The target is an anti-sigma-factor antagonist from Desulfovibrionaceae.

Target sequence: MTNINESTTHIGQGLTPQDLRGNSEEQDFDVDQILDSALNHVVDSSFDLIHKQRGEFTIFAPKGRVNNATIKHLKGRLYQAADEPGCKIILNLRYVDSIDSVGLGVLITAHKNAVARGGMVVFTDMNDRIFKTMKMLYMDRFLNMESTMKRAIELMS

Starting minibinder sequence: MSLYEEFQIKLRKYLKGEISSKEFFEYFFNFLKELKTSSPKGREIYEPFHSDDEEAFIEEYGNDD

Predicted structure:
């Protein structure tokens, strides 16, 4: 169970709370379970944002619509994380219902900022409608899009 | 050159820092409006991305550069 962080009694998200040093196996770390657990602590809101640090990975998971009315809750934190040299950001879109052109603009800029500093943003878990539209705009040629957070972690490792 | 080829060229320039955020996003929102009337495929792309707040967004970025 415990890896090298045996002194850690932090039973947070019920992972092998252990760490990611176990060679990327599916051992004690379950990013989907962590994300689901974190979202369960979010109280009723038409828009919400999970922002967590797990090891070297910075995870954002907005919930709801990503547009100009909601973007300020994500934009400042996302840009600040993207300005960190060598950042490894996962933007999990599992609970995102829609992204409009303004929302997409923020995502494009976050990617630009991260790359400029030697880092990476990976967008995960897009629903089929968003994914199709992103591909029709050739966004998969410019952005790092993966189906799951596990694949995003593999890409960034 | 097609609308999509031009878009990819503009996006690449933006990502390289060769054009400003204001210039890119003024182009981008206009490109989406052109897609709306260009073809059924273009309208399909436009509808999920439609935003009434594009001008406000550009004004915010206009002070970045």
């Amino acid at each position: 169970m415990t890896n090298i962080n045996e002194s850690t009694t932090h039973i947070g998200q019920g992972l092998t709370p252990q760490d990611l040093r176990g060679n990327s196996e599916e051992q004690d770390f379950d990013v989907d379970q962590i994300l689901d657990s974190a979202l369960n602590h979010v109280v009723d809101s038409s828009f919400d944002l999970i922002h967590k640090q797990r090891g070297e990975f910075t995870i954002f998971a907005p919930k709801g619509r990503v547009n100009n009315a909601t973007i300020k809750h994500l934009k400042g934190r996302l840009y600040q994380a993207a300005d960190e040299p060598g950042c490894k950001i996962i933007l999990n879109l599992r609970y995102v219902d829609s992204i409009d052109s303004v929302g997409l603009g923020v995502l494009i800029t976050a990617h630009k900022n991260a790359v400029a500093r030697g880092g990476m943003v990976v967008f995960t878990d897009m629903n089929d409608r968003i994914f199709k539209t992103m591909k029709m705009l050739y966004m998969d040629r410019f952005l790092n899009m993966e189906s799951t957070m596990k694949r995003a972690i593999e890409l960034m490792s | 050159m097609s609308l999509y080829e031009e878009f990819q060229i503009k996006l690449r320039k933006y990502l390289k820092g060769e054009i400003s955020s204001k210039e890119f996003f003024e182009y981008f929102f206009n490109f989406l409006k052109e897609l709306k009337t260009s073809s059924p495929k273009g309208r399909e792309i436009y509808e999920p991305f439609h935003s009434d707040d594009e001008e406000a967004f550009i004004e915010e970025y206009g002070n970045d550069d």

Nothing here was measured: every structure and every effect on binding is a computed prediction.

## Mutant 1: Y4L/F28Y/I45Y

In the starting binder, Tyr4 rested on target Tyr138, Phe28 on target Ser101 and Leu104, and Ile45 on target Met136 and Leu137. The Y4L/F28Y/I45Y variant's predicted grip was about as tight as before.

Leu4 kept the old contact, Tyr28 added a hydrogen bond to the target's Ser101 backbone, and Tyr45 traded target Leu137 for Lys132, which lost its salt bridge to binder Glu44. Gains and losses may have cancelled. The parent sequence, meaning the best design so far, stayed unchanged.

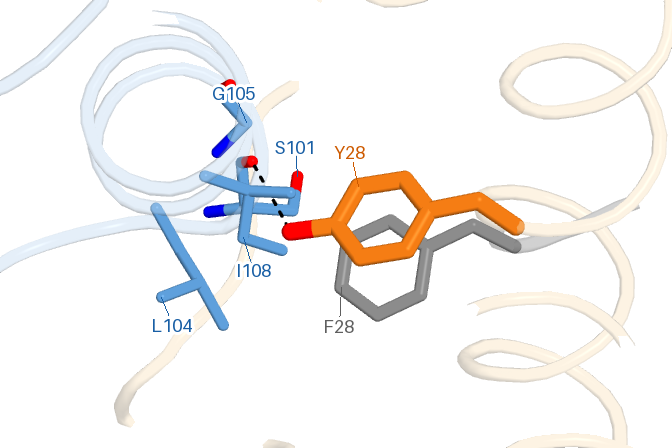
F28Y near target Ser101, Leu104, Gly105 and Ile108, with the old side chain gray, the new one orange and target residues blue. The close-ups each come from a single predicted structure, whose polar contacts are dashed; only those that persist from model to model count as bonds in the text.

## Mutant 2: A56L

Ala56, in the binder's fourth helix, only grazed target Asn68. A56L probably made no difference to modelled binding and was dropped. Leucine hardly touched that asparagine either, so its extra bulk apparently went unused.

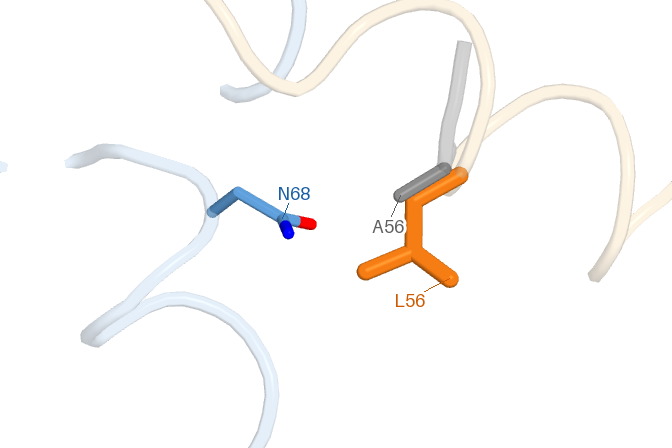
A56L beside target Asn68.

## Mutant 3: L11Q/E44Y/E54I

Binder Leu11 nestled against target Ile108, Met139 and Phe142, Glu44 paired with target Lys132, and Glu54 hydrogen-bonded to target Ser101. Predicted affinity after L11Q/E44Y/E54I was sharply reduced, and the mutant was discarded.

No reliable binding arrangement emerged. Putting polar glutamine in a greasy patch while removing polar links elsewhere could explain this, but no single replacement can be blamed.

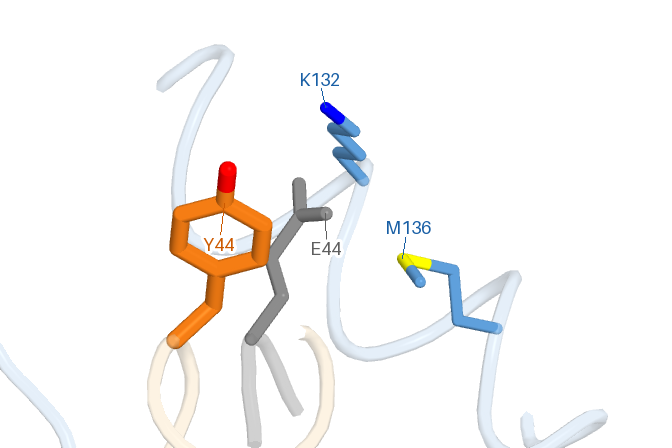
E44Y near target Lys132 and Met136, with the mutant laid onto the parent's pose.

## Mutant 4: Y61L

Tyr61, in the binder's fourth helix, hydrogen-bonded to target Tyr79 and leaned on target Thr109. The Y61L variant was predicted to engage the target more strongly than the parent sequence did, and took its place.

Leu61 made no lasting contact with the target, so the contacts do not explain the gain.

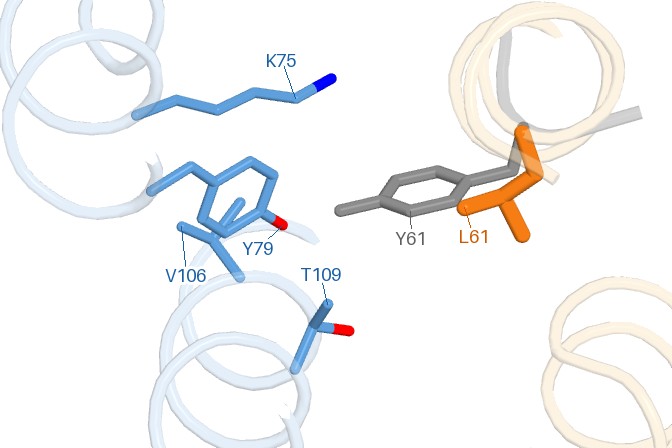
Y61L with target Lys75, Tyr79, Val106 and Thr109.

## Mutant 5: P48H

Pro48, in the binder's third helix, had no consistent target partner in the new parent. Checked in silico, P48H looked like an upgrade and was kept.

His48 lay against target Arg129, Ile130 and Thr133, hydrogen-bonding to the threonine, while neighboring binder Phe49 gained contacts with target Ser101 and Met134. The larger side chain probably reached surface that proline could not.

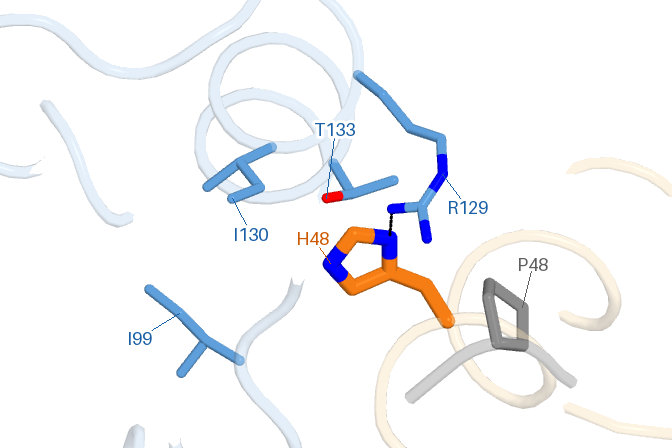
P48H with target Ile99, Arg129, Ile130 and Thr133.

## Mutant 6: K41E

Lys41, also in the binder's third helix, touched target Met136. The K41E variant roughly kept its predicted affinity and was not adopted.

Glutamate touched the same methionine, suggesting that charge mattered little here. Binder His48 lost its hydrogen bond to target Thr133 without evident cost.

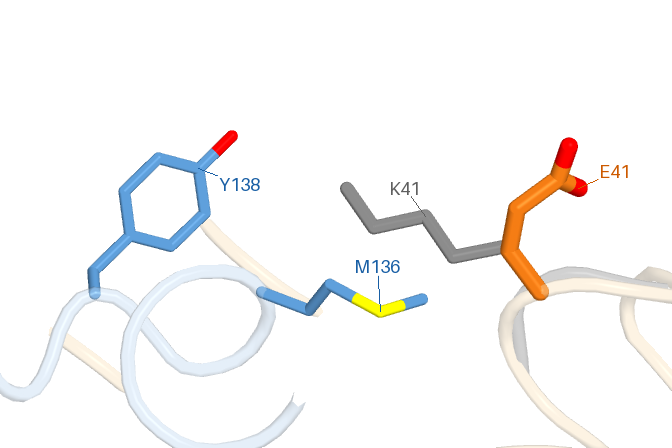
K41E near target Met136 and Tyr138.

## Mutant 7: F28L/E44G/I45Q

Binder Phe28 contacted target Ser101, while Glu44 and Ile45 together covered target Lys132, Met136 and Leu137. The F28L/E44G/I45Q variant's modelled grip was far looser, so the parent sequence stood.

Leu28 only brushed the target, Gly44 lost the salt bridge, and Gln45 left target Leu137 while hydrogen-bonding to target Thr133. Lost hydrophobic packing and a helix loosened by glycine are plausible causes, though they cannot be separated.

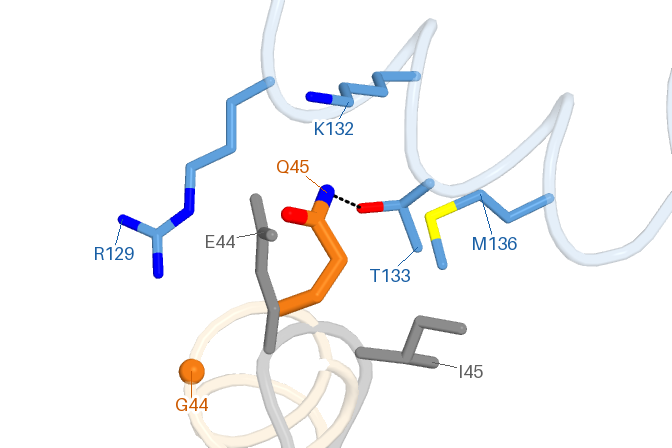
I45Q and E44G near target Arg129, Lys132, Thr133 and Met136, with the old binder laid onto the new pose.

## Mutant 8: F49L

Binder Phe49 spread across target Asp100, Ser101, Leu104, Thr133, Met134 and Leu137. F49L probably made little difference to predicted binding and was set aside.

Leucine's packing shrank to target Asp100 and Thr133, but its backbone still hydrogen-bonded to target Ser101. That link may matter more than the ring.

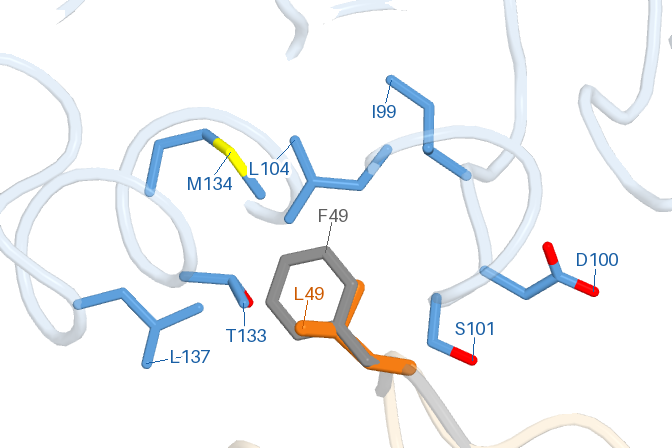
F49L amid target residues including Asp100, Ser101, Leu104 and Thr133.

## Mutant 9: S51N/E60I/L61N

Ser51, in a binder loop, hydrogen-bonded to target Asp100. In the following helix, Glu60 skimmed target Lys75 and Leu61 lacked a stable partner. Computed affinity after S51N/E60I/L61N improved, making this the parent sequence.

Asn51 hydrogen-bonded to target Asn68 and Asp100. Ile60 settled against target Asn68, Ile71, Lys72 and Val102, and Asn61 hydrogen-bonded to the target backbone at Val102 and Val106. The added packing and polar links likely helped, but the credit belongs to the set.

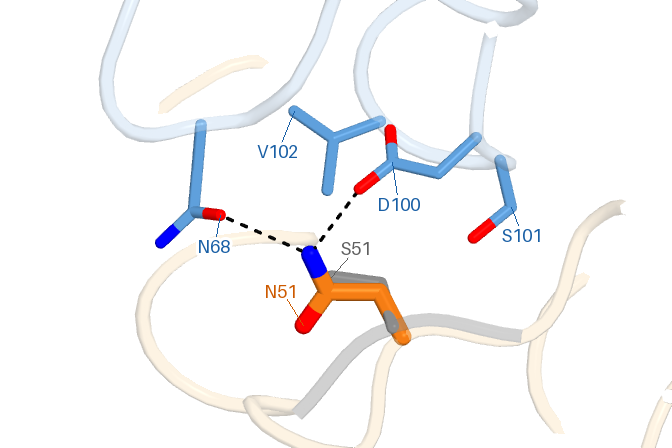
S51N with target Asn68, Asp100, Ser101 and Val102.

## Mutant 10: F28V

Phe28, in the binder's second helix, now rested on target Leu104. In the model, the F28V variant engaged the target about as strongly as the parent sequence, which was retained. Valine held no persistent contact, suggesting that the ring was dispensable.

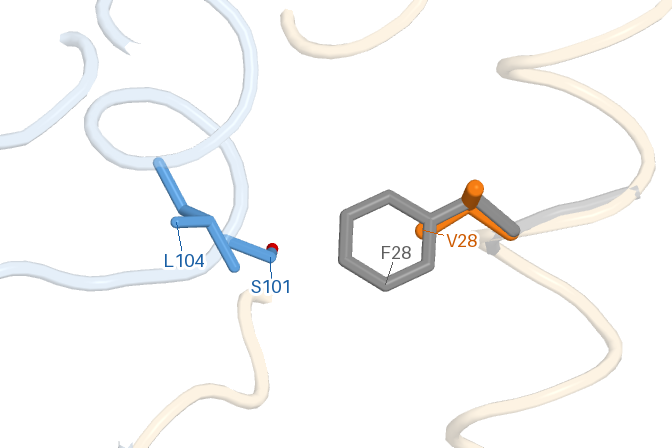
F28V near target Ser101 and Leu104.

## Mutant 11: H48F

Binder His48 now hydrogen-bonded to target Arg129 and Thr133 and touched target Ile130. In silico, H48F looked like a wash and was not kept.

Phenylalanine covered the same residues without hydrogen bonds, so histidine's value probably lay in filling the space with a ring.

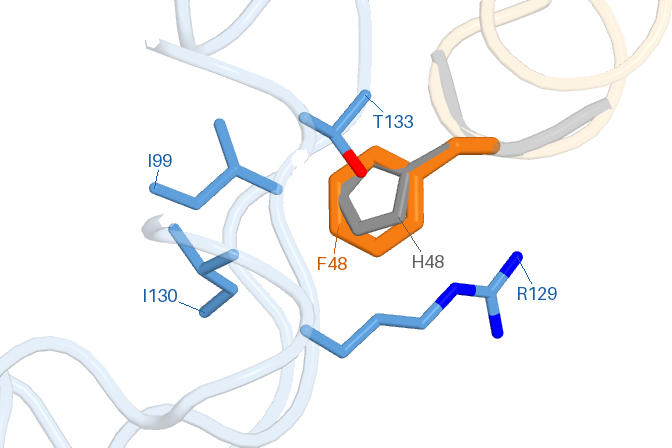
H48F with target Ile99, Arg129, Ile130 and Thr133.

## Mutant 12: L11W

Leu11, in the binder's first helix, sat among target Ile108, Met139 and Phe142. The L11W variant lost a great deal of predicted affinity and was rejected.

Tryptophan reached target Leu143 but gave up Met139. It is also hydrophobic, so its size or shape was the likely problem.

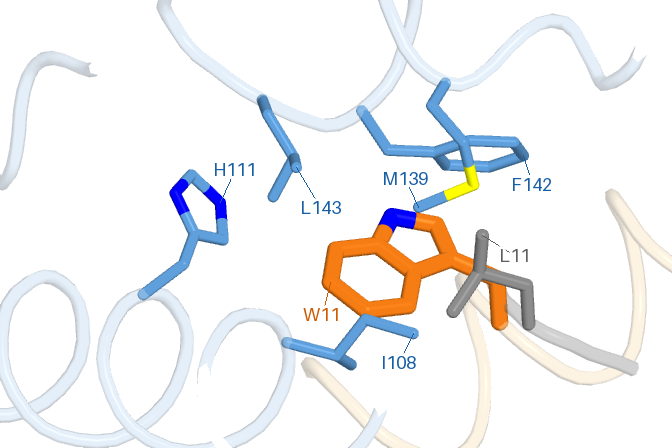
L11W among target Ile108, His111, Met139, Phe142 and Leu143.

## Mutant 13: A56S

Binder Ala56 by now sat against target Asn68. The A56S variant's predicted grip was essentially no tighter or looser, and alanine stayed. Serine added a hydrogen bond to that asparagine, perhaps merely replacing one with water.

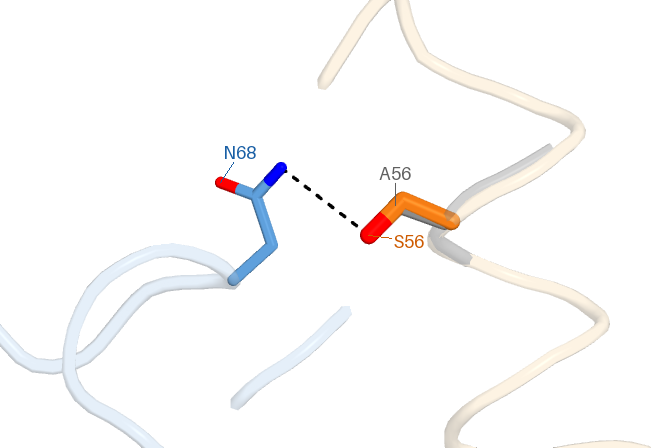
A56S beside target Asn68.

## Mutant 14: F49V

Binder Phe49 still bridged the target surfaces around Ser101 and Thr133. F49V probably left modelled binding unchanged and was not carried forward.

Valine packed only against target Asp100, yet kept the backbone hydrogen bond with target Ser101. As with leucine, the main chain seemed to be what counted.

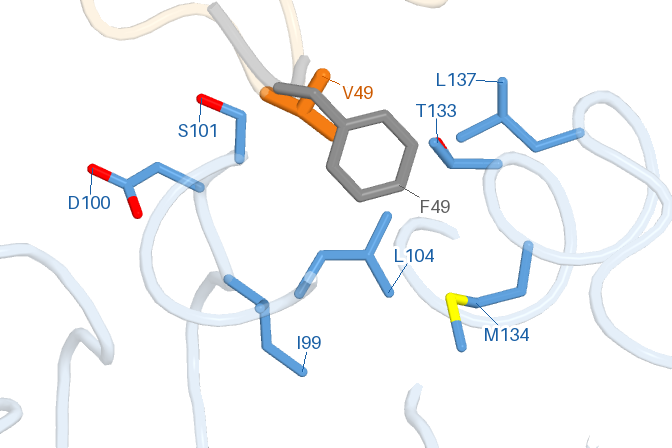
F49V amid target residues including Asp100, Ser101, Thr133 and Leu137.

## Mutant 15: E44K

Binder Glu44 formed a salt bridge with target Lys132 and touched target Met136. Expected affinity after E44K was about the same, and glutamate remained.

Lysine lost the bridge and scarcely reached the methionine. The ion pair thus appeared optional, making its loss alone an unlikely explanation for mutants 3 and 7.

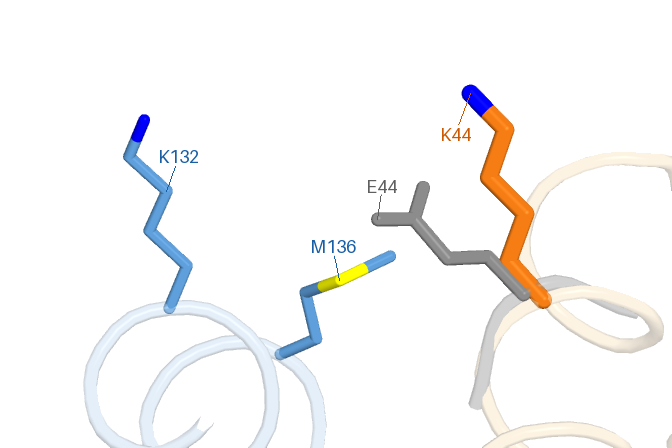
E44K near target Lys132 and Met136.

## Mutant 16: L32T

Leu32, in the binder's second helix, made glancing contact with target Ser101. The L32T variant was computed to engage the target about as strongly as the parent sequence, which stood.

Threonine packed against that serine, but binder Phe28, Glu44 and Ile45 each shed a contact, possibly offsetting the gains.

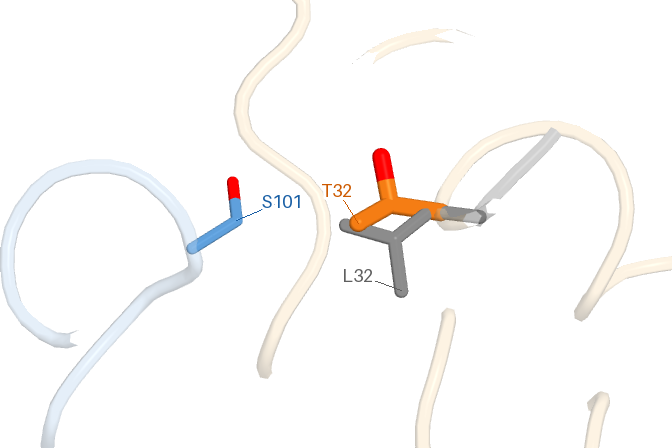
L32T beside target Ser101.

## Mutant 17: Q8F/R12K/H48F

Binder Gln8 hydrogen-bonded to target Arg141 and, like binder Arg12, touched target Phe142. Binder His48 bonded to target Arg129 and Thr133. Checked in silico, Q8F/R12K/H48F came out about even and was not adopted.

The packing survived while these hydrogen bonds vanished, again suggesting that surface coverage mattered more here.

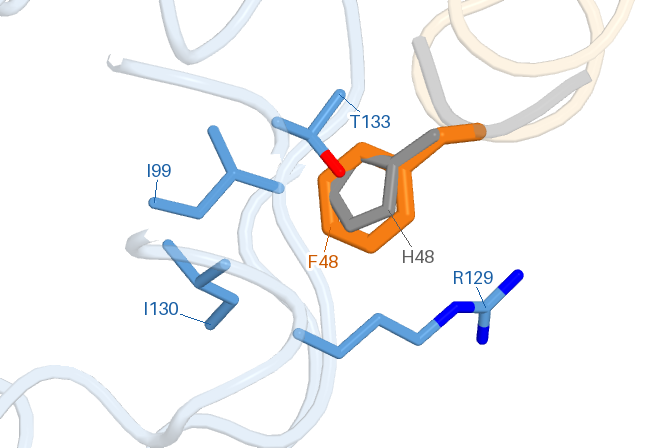
H48F beside target Ile99, Arg129, Ile130 and Thr133.

## What this target wants

The best design carried P48H/S51N/E60I/Y61N and was predicted to bind far better than the starting one.

Final sequence: MSLYEEFQIKLRKYLKGEISSKEFFEYFFNFLKELKTSSPKGREIYEHFHNDDEEAFIEINGNDD

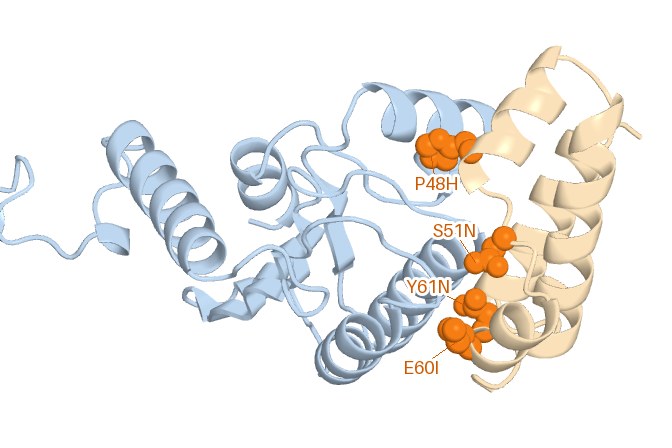
The final complex, with the target pale blue, the binder pale orange and the changed side chains as orange spheres.

The predictions favor leucine at binder position 11, facing target Ile108, Met139 and Phe142, and a ring, histidine or phenylalanine, at 48 against target Arg129, Ile130 and Thr133. They also favor binder Asn51, Ile60 and Asn61 as a group, combining hydrogen bonds and hydrophobic packing around target Asn68 and Val102. At binder position 49, smaller hydrophobic residues sufficed, with the backbone bond to target Ser101 intact.

Binder positions 28, 32, 41, 44 and 56 tolerated the single replacements tried, without predicted gain. The predictions argue against bulky tryptophan at 11, and against combinations that make Leu11 or Ile45 polar while stripping other contacts.